Shaping a nanobody against a Pontibacter YopX domain protein

This site on the Pontibacter YopX protein domain-containing protein posed a mixed chemical problem: a tryptophan sat in an acidic loop, beside strands where hydrophobic and charged side chains lay together. All binding effects described here were estimated from structural models, and none was tested experimentally.

Target: MEKKKYICRWGDWDERALNTYDDREKEVTQDYFTDQNGYDEEDINAIDMLEVGEQYDVGSGNQIVERIK

Starting nanobody: QVQLQESGGGTVQPGGSLKLSCSAAPERNSSIFGMGWFRQAPGQEREFVAGIIRGTGRTYYADSVKGRFTISRDNAMNAVYLQMNSVKAEDTAVYYCAAEITTVIDDEVKREFYWGQGTQVTVSS

Folding the sequences together gives this model.
């Protein structure tokens, strides 16, 4: 069964552009987004509703989630 | 390959204003995550100026330009703009547009930064 895929990106965009932190992104599937991993119900629901190419701002974590599949 | 097209550079008096533009033409299997501006003056390293996340609109500014420069976007045109107000001599530099692009090919994800060729901004009286 094909799962949805996401990229989680943490931190400020300029830091990513300068490649100053290597561990600032992670490729995950939908089952990563749980309350045990620090996502509340509002975040989980918003991420579930993403279409491919859309993004959700997890403001409290300085994180942006992008759906890629 | 993604090409970036910059425009709007030129000469401006101190205290004046100038607007830079940049557009990207990503391929069909690619998306723009963020766009922004860096600058480089002679004998100095390239430094961050401003950035904006395409999908969320979150903005980032270097301390040296906060309150004077404003970044904005036009997602339909895949473009970003840098409104430069109250310019100073130290703003003289070549300004480079940058874009972070996500490409998906057969379930493989590639994330790359692309850079424009630069546009000269000169602040002189």
């Amino acid at each position: 069964m094909e799962k949805k895929k996401y990229i989680c990106r943490w931190g400020d965009w300029d830091e990513r552009a300068l490649n100053t932190y290597d561990d600032r992104e992670k490729e995950v599937t939908q089952d990563y987004f749980t309350d045990q991993n620090g996502y509340d119900e509002e975040d989980i629901n918003a991420i579930d509703m993403l279409e491919v190419g859309e993004q959700y701002d997890v403001g409290s974590g300085n994180q942006i989630v992008e759906r890629i599949k | 390959q993604v090409q970036l097209q910059e425009s709007g550079g030129g000469t401006v008096q101190p205290g004046g204003s100038l607007k830079l533009s940049c557009s990207a033409a990503p391929e069909r299997n690619s998306s723009i995550f963020g766009m922004g501006w860096f600058r480089q003056a002679p004998g100095q390293e390239r430094e961050f100026v401003a950035g904006i996340i395409r999908g969320t609109g979150r903005t980032y500014y270097a301390d040296s330009v906060k309150g004077r420069f404003t970044i904005s976007r036009d997602n339909a045109m895949n473009a970003v703009y840098l409104q430069m107000n109250s310019v100073k001599a130290e703003d003289t530099a070549v300004y480079y547009c940058a874009a972070e692009i996500t490409t998906v090919i057969d379930d493989e994800v590639k994330r790359e930064f692309y850079w424009g060729q630069g546009t000269q901004v000169t602040v002189s009286s």

Numbering is sequential along each chain rather than by an antibody scheme, and residues are the nanobody's unless marked as the target's. Initially, all three CDRs and framework residues Phe38 and Phe48 gathered around target Trp13.

1. With leucine in place of Gly55 (CDR2) and glycine in place of Phe113 (CDR3), predicted affinity fell. Gly55 had made a backbone hydrogen bond to target Gln55, and Phe113 had covered target Trp13, Arg16 and Ala17. No reliable pose emerged, so the starting sequence remained the working design.

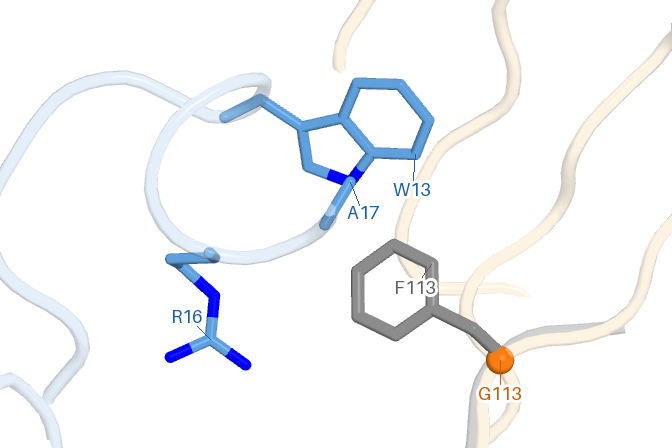
Glycine in place of Phe113, overlaid on the earlier pose, with the old side chain gray, the new residue orange, and target Trp13, Arg16 and Ala17 blue. These views use one predicted model apiece and draw its polar contacts as dashes; the description keeps to bonds found in a majority of the models.

2. Glycine in place of Ser31 (CDR1), with leucine in place of Gly55, was computed to be unfavorable. The hydroxyl that bonded to target Glu66 was gone, but the complex was too uncertain to apportion blame.

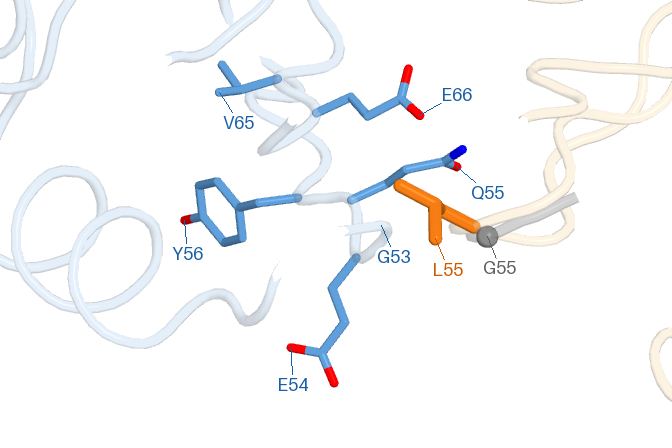
Leucine in place of Gly55, overlaid on the earlier pose near target Gln55 and Tyr56.

3. Leucine in place of Gly55, asparagine in place of Tyr60 (CDR2) and glycine in place of Phe113 raised predicted affinity greatly, giving a new working design. The nanobody shifted, laying Leu55 against target Gln55, Asp57 and Ile64. Where Tyr60 had rested on target Asp12 and Trp13, Asn60 kept the first contact and hydrogen-bonded to the tryptophan's backbone. Phe113's packing was lost. Only Asn60 distinguished this from variant 1, suggesting that the smaller side chain permitted the new fit.

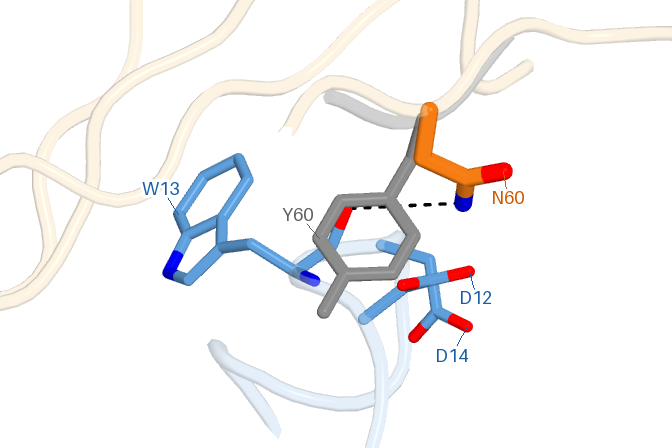
Asparagine in place of Tyr60 beside target Asp12, Trp13 and Asp14, with the old binder overlaid on the new pose.

4. Threonine in place of Gly51 (CDR2) and isoleucine in place of Arg111 (CDR3) were expected to reduce affinity sharply. Arg111's salt bridge to target Glu25 was removed, and threonine may have crowded target Trp13, which Gly51 had grazed. Without a dependable pose, the cause stayed open.

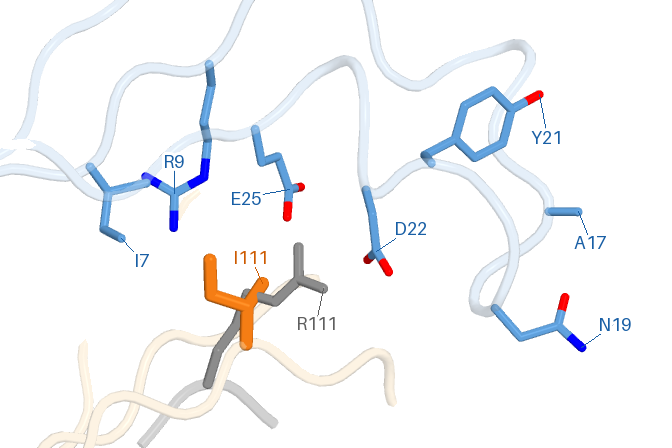
Isoleucine in place of Arg111 near target Ile7, Arg9 and Glu25.

5. Predicted affinity fell steeply with tyrosine in place of Ser31 and, in CDR3, methionine in place of Glu100 and glutamate in place of Asp107. Methionine could not reproduce Glu100's salt bridge to target Arg9. However, Ser31 had bonded to target Glu66 and Asp107 had touched target Lys69, and the uncertain model singled out no culprit.

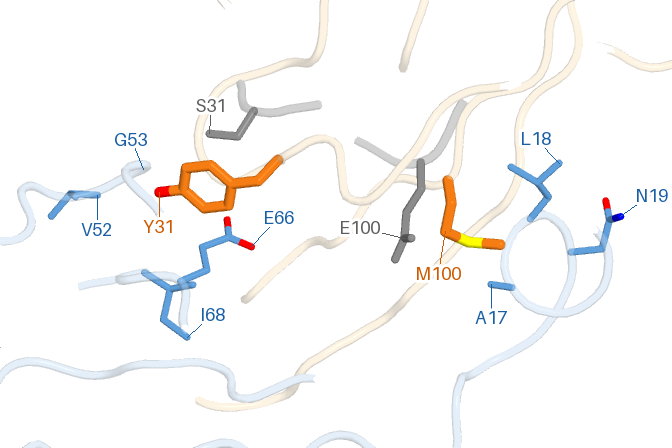
Methionine in place of Glu100 and tyrosine in place of Ser31, with target Ala17, Leu18, Gly53 and Glu66.

6. Glutamate in place of Gly34 (CDR1), tyrosine in place of Ala98 and lysine in place of Thr102 (both CDR3) were computed to be highly unfavorable. The originals had lightly brushed target Trp13, Leu18 or Glu66. No convincing complex formed, perhaps because the larger replacements lacked room.

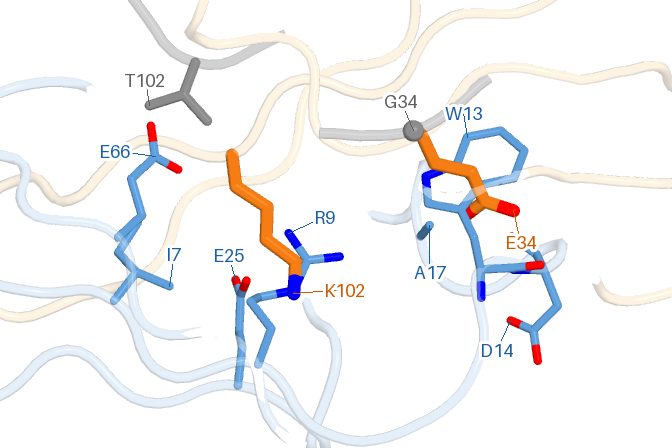
Lysine in place of Thr102 and glutamate in place of Gly34, overlaid on the earlier pose near target Trp13 and Glu66.

7. Phenylalanine in place of Gly34 was predicted to diminish binding severely. Glycine had sat just against target Trp13, and the loss of a credible pose suggested that the tryptophan needed that space.

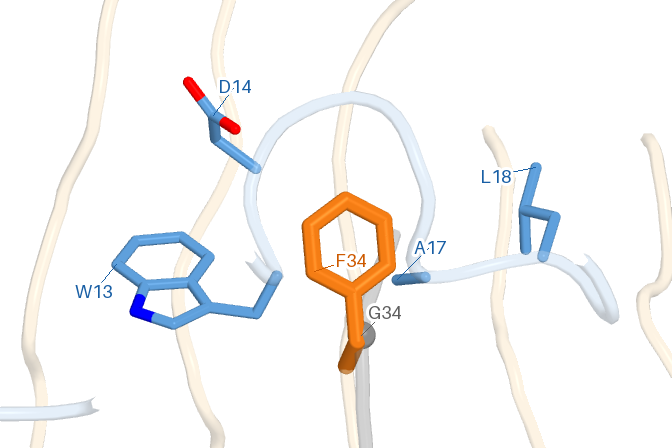
Phenylalanine in place of Gly34 near target Trp13 and Leu18.

8. Valine in place of Ile53 (CDR2) left predicted affinity essentially unchanged. The shorter side chain traded contact with target Ile64 for target Asp12, apparently an even exchange, and the working design kept isoleucine.

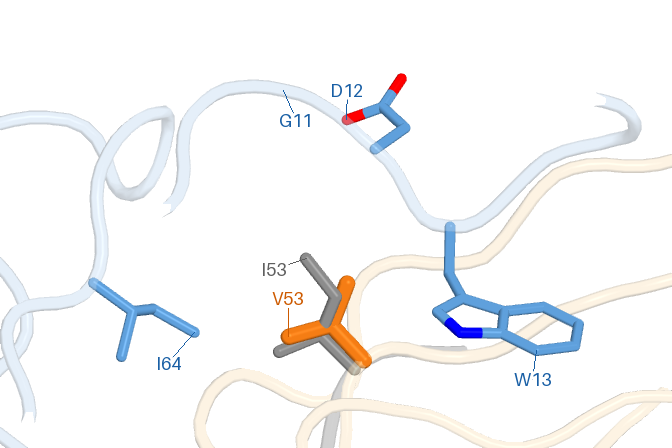
Valine in place of Ile53 near target Asp12 and Ile64.

9. Leucine in place of Arg111 was expected to enhance affinity and joined the working design. Arginine had paired with target Glu25 and bonded to the backbone of target Asn19, but lay near the positive target Arg9. Leucine nestled against target Ile7, Arg9 and Glu25, so packing and relief of repulsion probably outweighed the lost bonds.

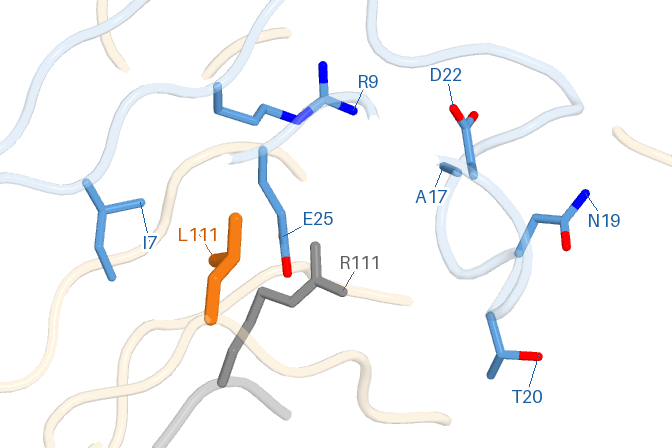
Leucine in place of Arg111 near target Ile7, Arg9 and Glu25.

10. With tyrosine in place of Asn60, predicted affinity dropped sharply. Asparagine had hydrogen-bonded to target Asp12 and touched target Asp14. The reversion could not be placed reliably, supporting the idea that the shifted fit left little room for a ring.

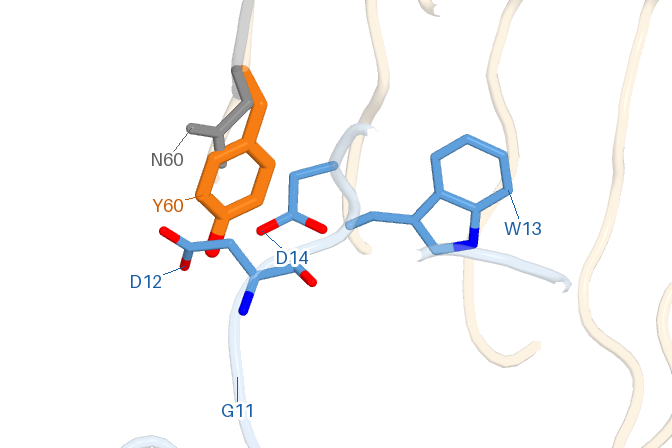
Tyrosine in place of Asn60, overlaid on the earlier pose near target Asp12 and Asp14.

11. Proline in place of Phe33 (CDR1) was computed to be strongly unfavorable. The aromatic ring had spanned target Ile7, Arg9, Ile64 and Glu66 at various points, most recently the last three. Proline offers less surface and restricts the backbone, either of which could explain why no clear pose remained.

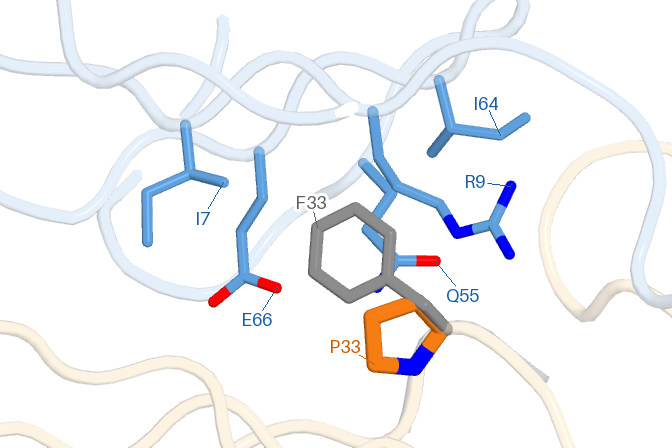
Proline in place of Phe33, overlaid on the earlier pose near target Arg9, Ile64 and Glu66.

12. Threonine in place of Asn60 and tyrosine in place of Glu100 were expected to reduce affinity greatly. Asn60 had bonded to target Asp12, and Glu100 to target Arg9 and Trp13. Disrupting these polar links was a plausible cause, though the modeled arrangement was unreliable.

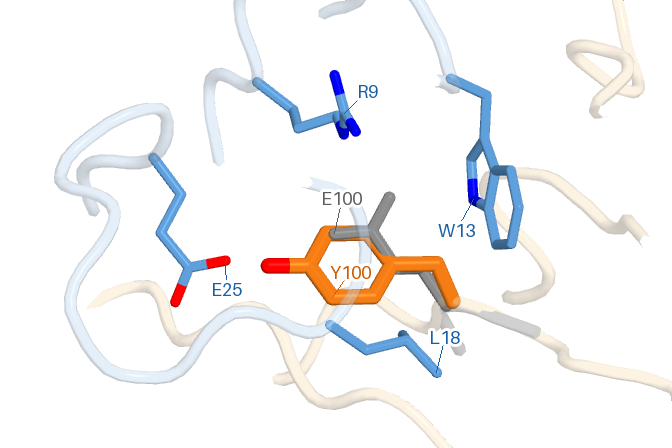
Tyrosine in place of Glu100, overlaid on the earlier pose near target Arg9 and Trp13.

13. Asparagine in place of both Ser31 and Arg58 (CDR2), with isoleucine in place of Gly113, lowered predicted affinity drastically. Ser31 had bonded to target Gly53 and Glu66, Arg58 to target Asp12 and Asn62, and Gly113 had skimmed target Leu18. Losing arginine's salt bridge may have mattered, but no trustworthy pose could confirm it.

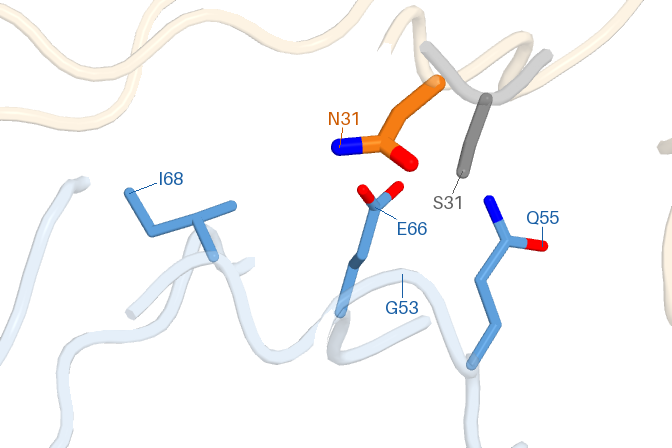
Asparagine in place of Ser31, overlaid on the earlier pose near target Gly53 and Glu66.

14. Threonine in place of Asn29 (CDR1) and tryptophan in place of Arg54 (CDR2) were predicted to boost binding, and both were carried forward. Arg54 had only grazed target Gln55, and neither new residue held a steady contact. Phe33 gained contact with target Ile7 while Asn60 left target Asp14, but the contacts did not clearly explain the gain.

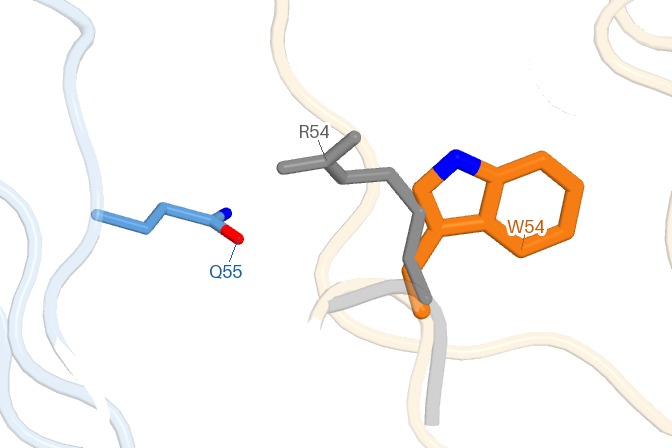
Tryptophan in place of Arg54, with target Gln55.

15. Glycine in place of Leu55, serine in place of Leu111 and phenylalanine in place of Gly113 were computed to be very unfavorable. The pose moved and Phe113 regained its original contacts, while both leucines' packing gave way to hydrogen bonds with target Gln55 and Glu25. These apparently could not replace hydrophobic coverage of the strands.

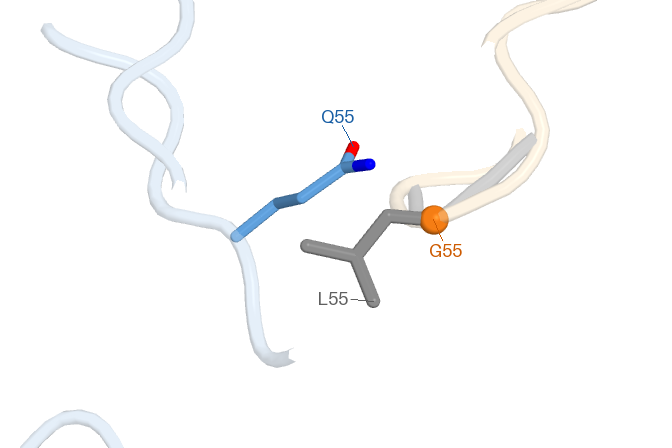
Glycine in place of Leu55 near target Gln55, with the old binder overlaid on the new pose.

16. Predicted affinity plunged with glutamate in place of Gly34, serine in place of Ala99 (CDR3) and serine in place of Leu111. Gly34's backbone had bonded to target Trp13, with Ala99 close by. No pose was convincing, but crowding there and loss of Leu111's packing were both plausible.

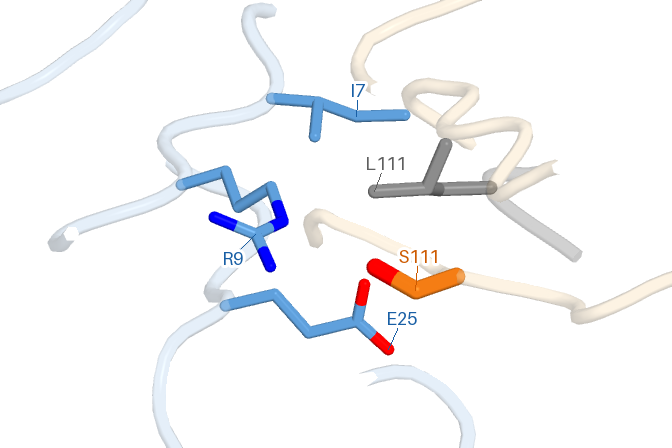
Serine in place of Leu111, overlaid on the earlier pose near target Ile7, Arg9 and Glu25.

17. Tyrosine in place of Ser31 was predicted to diminish binding greatly. Serine had hydrogen-bonded to target Glu66 and the backbone of target Gly53, whereas tyrosine merely leaned on that glycine. Its hydroxyl probably reached too far to make the same bonds.

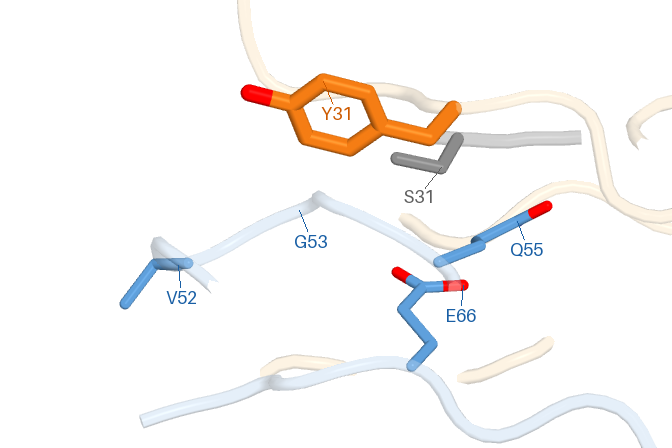
Tyrosine in place of Ser31 near target Gly53 and Glu66.

18. Arginine in place of Thr56 (CDR2) was expected to reduce affinity. It kept threonine's contact with target Asp57 and added a salt bridge, so the contacts did not explain the decline. Desolvating and ordering the long side chain may have cost more than the pairing returned.

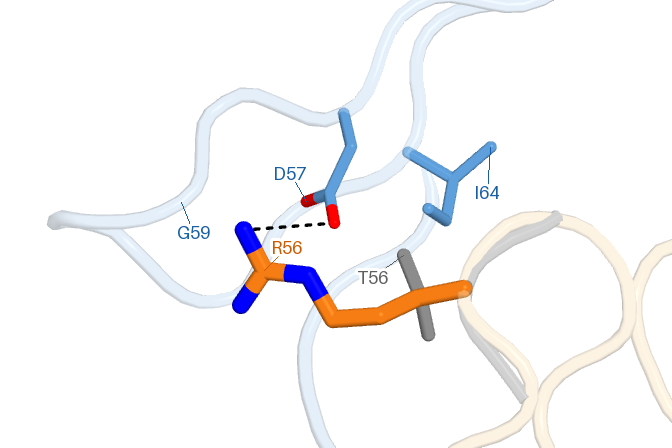
Arginine in place of Thr56 near target Asp57.

The best design was variant 14, with far higher predicted affinity than the start and a confidently modeled interface. It carried Thr29, Trp54, Leu55, Asn60, Leu111 and Gly113.

Final nanobody: QVQLQESGGGTVQPGGSLKLSCSAAPERTSSIFGMGWFRQAPGQEREFVAGIIWLTGRTNYADSVKGRFTISRDNAMNAVYLQMNSVKAEDTAVYYCAAEITTVIDDEVKLEGYWGQGTQVTVSS

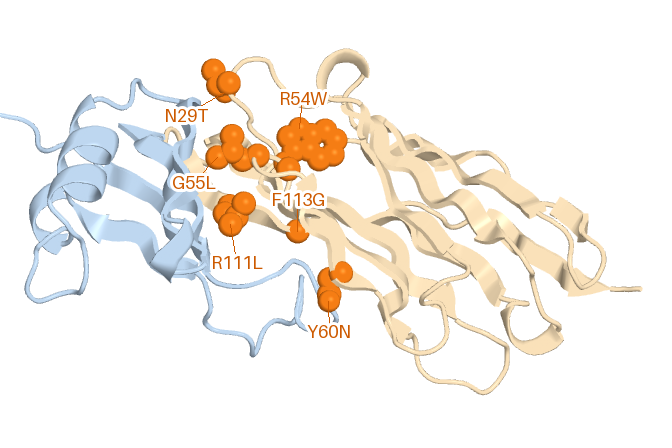
The final complex, with the target pale blue, the nanobody pale orange and side chains that differ from the start as orange spheres.

Overall, the predictions favored leaving room for target Trp13 with glycine at 34, surrounded by Phe38, Phe48, Ile53 and Ala98. They favored hydrophobic side chains at 33, 55 and 111 over the target's strands, although Leu55 succeeded only alongside asparagine at 60. The preferred designs also kept a small hydroxyl at 31, Glu100 against target Arg9 and Trp13, and Arg58 against target Asp12, though those two charged residues were never changed alone. The models argued against bulk at 31 or 34, proline at 33, tyrosine at 60 together with Leu55, and arginine at 56 or 111, even where it offered a salt bridge.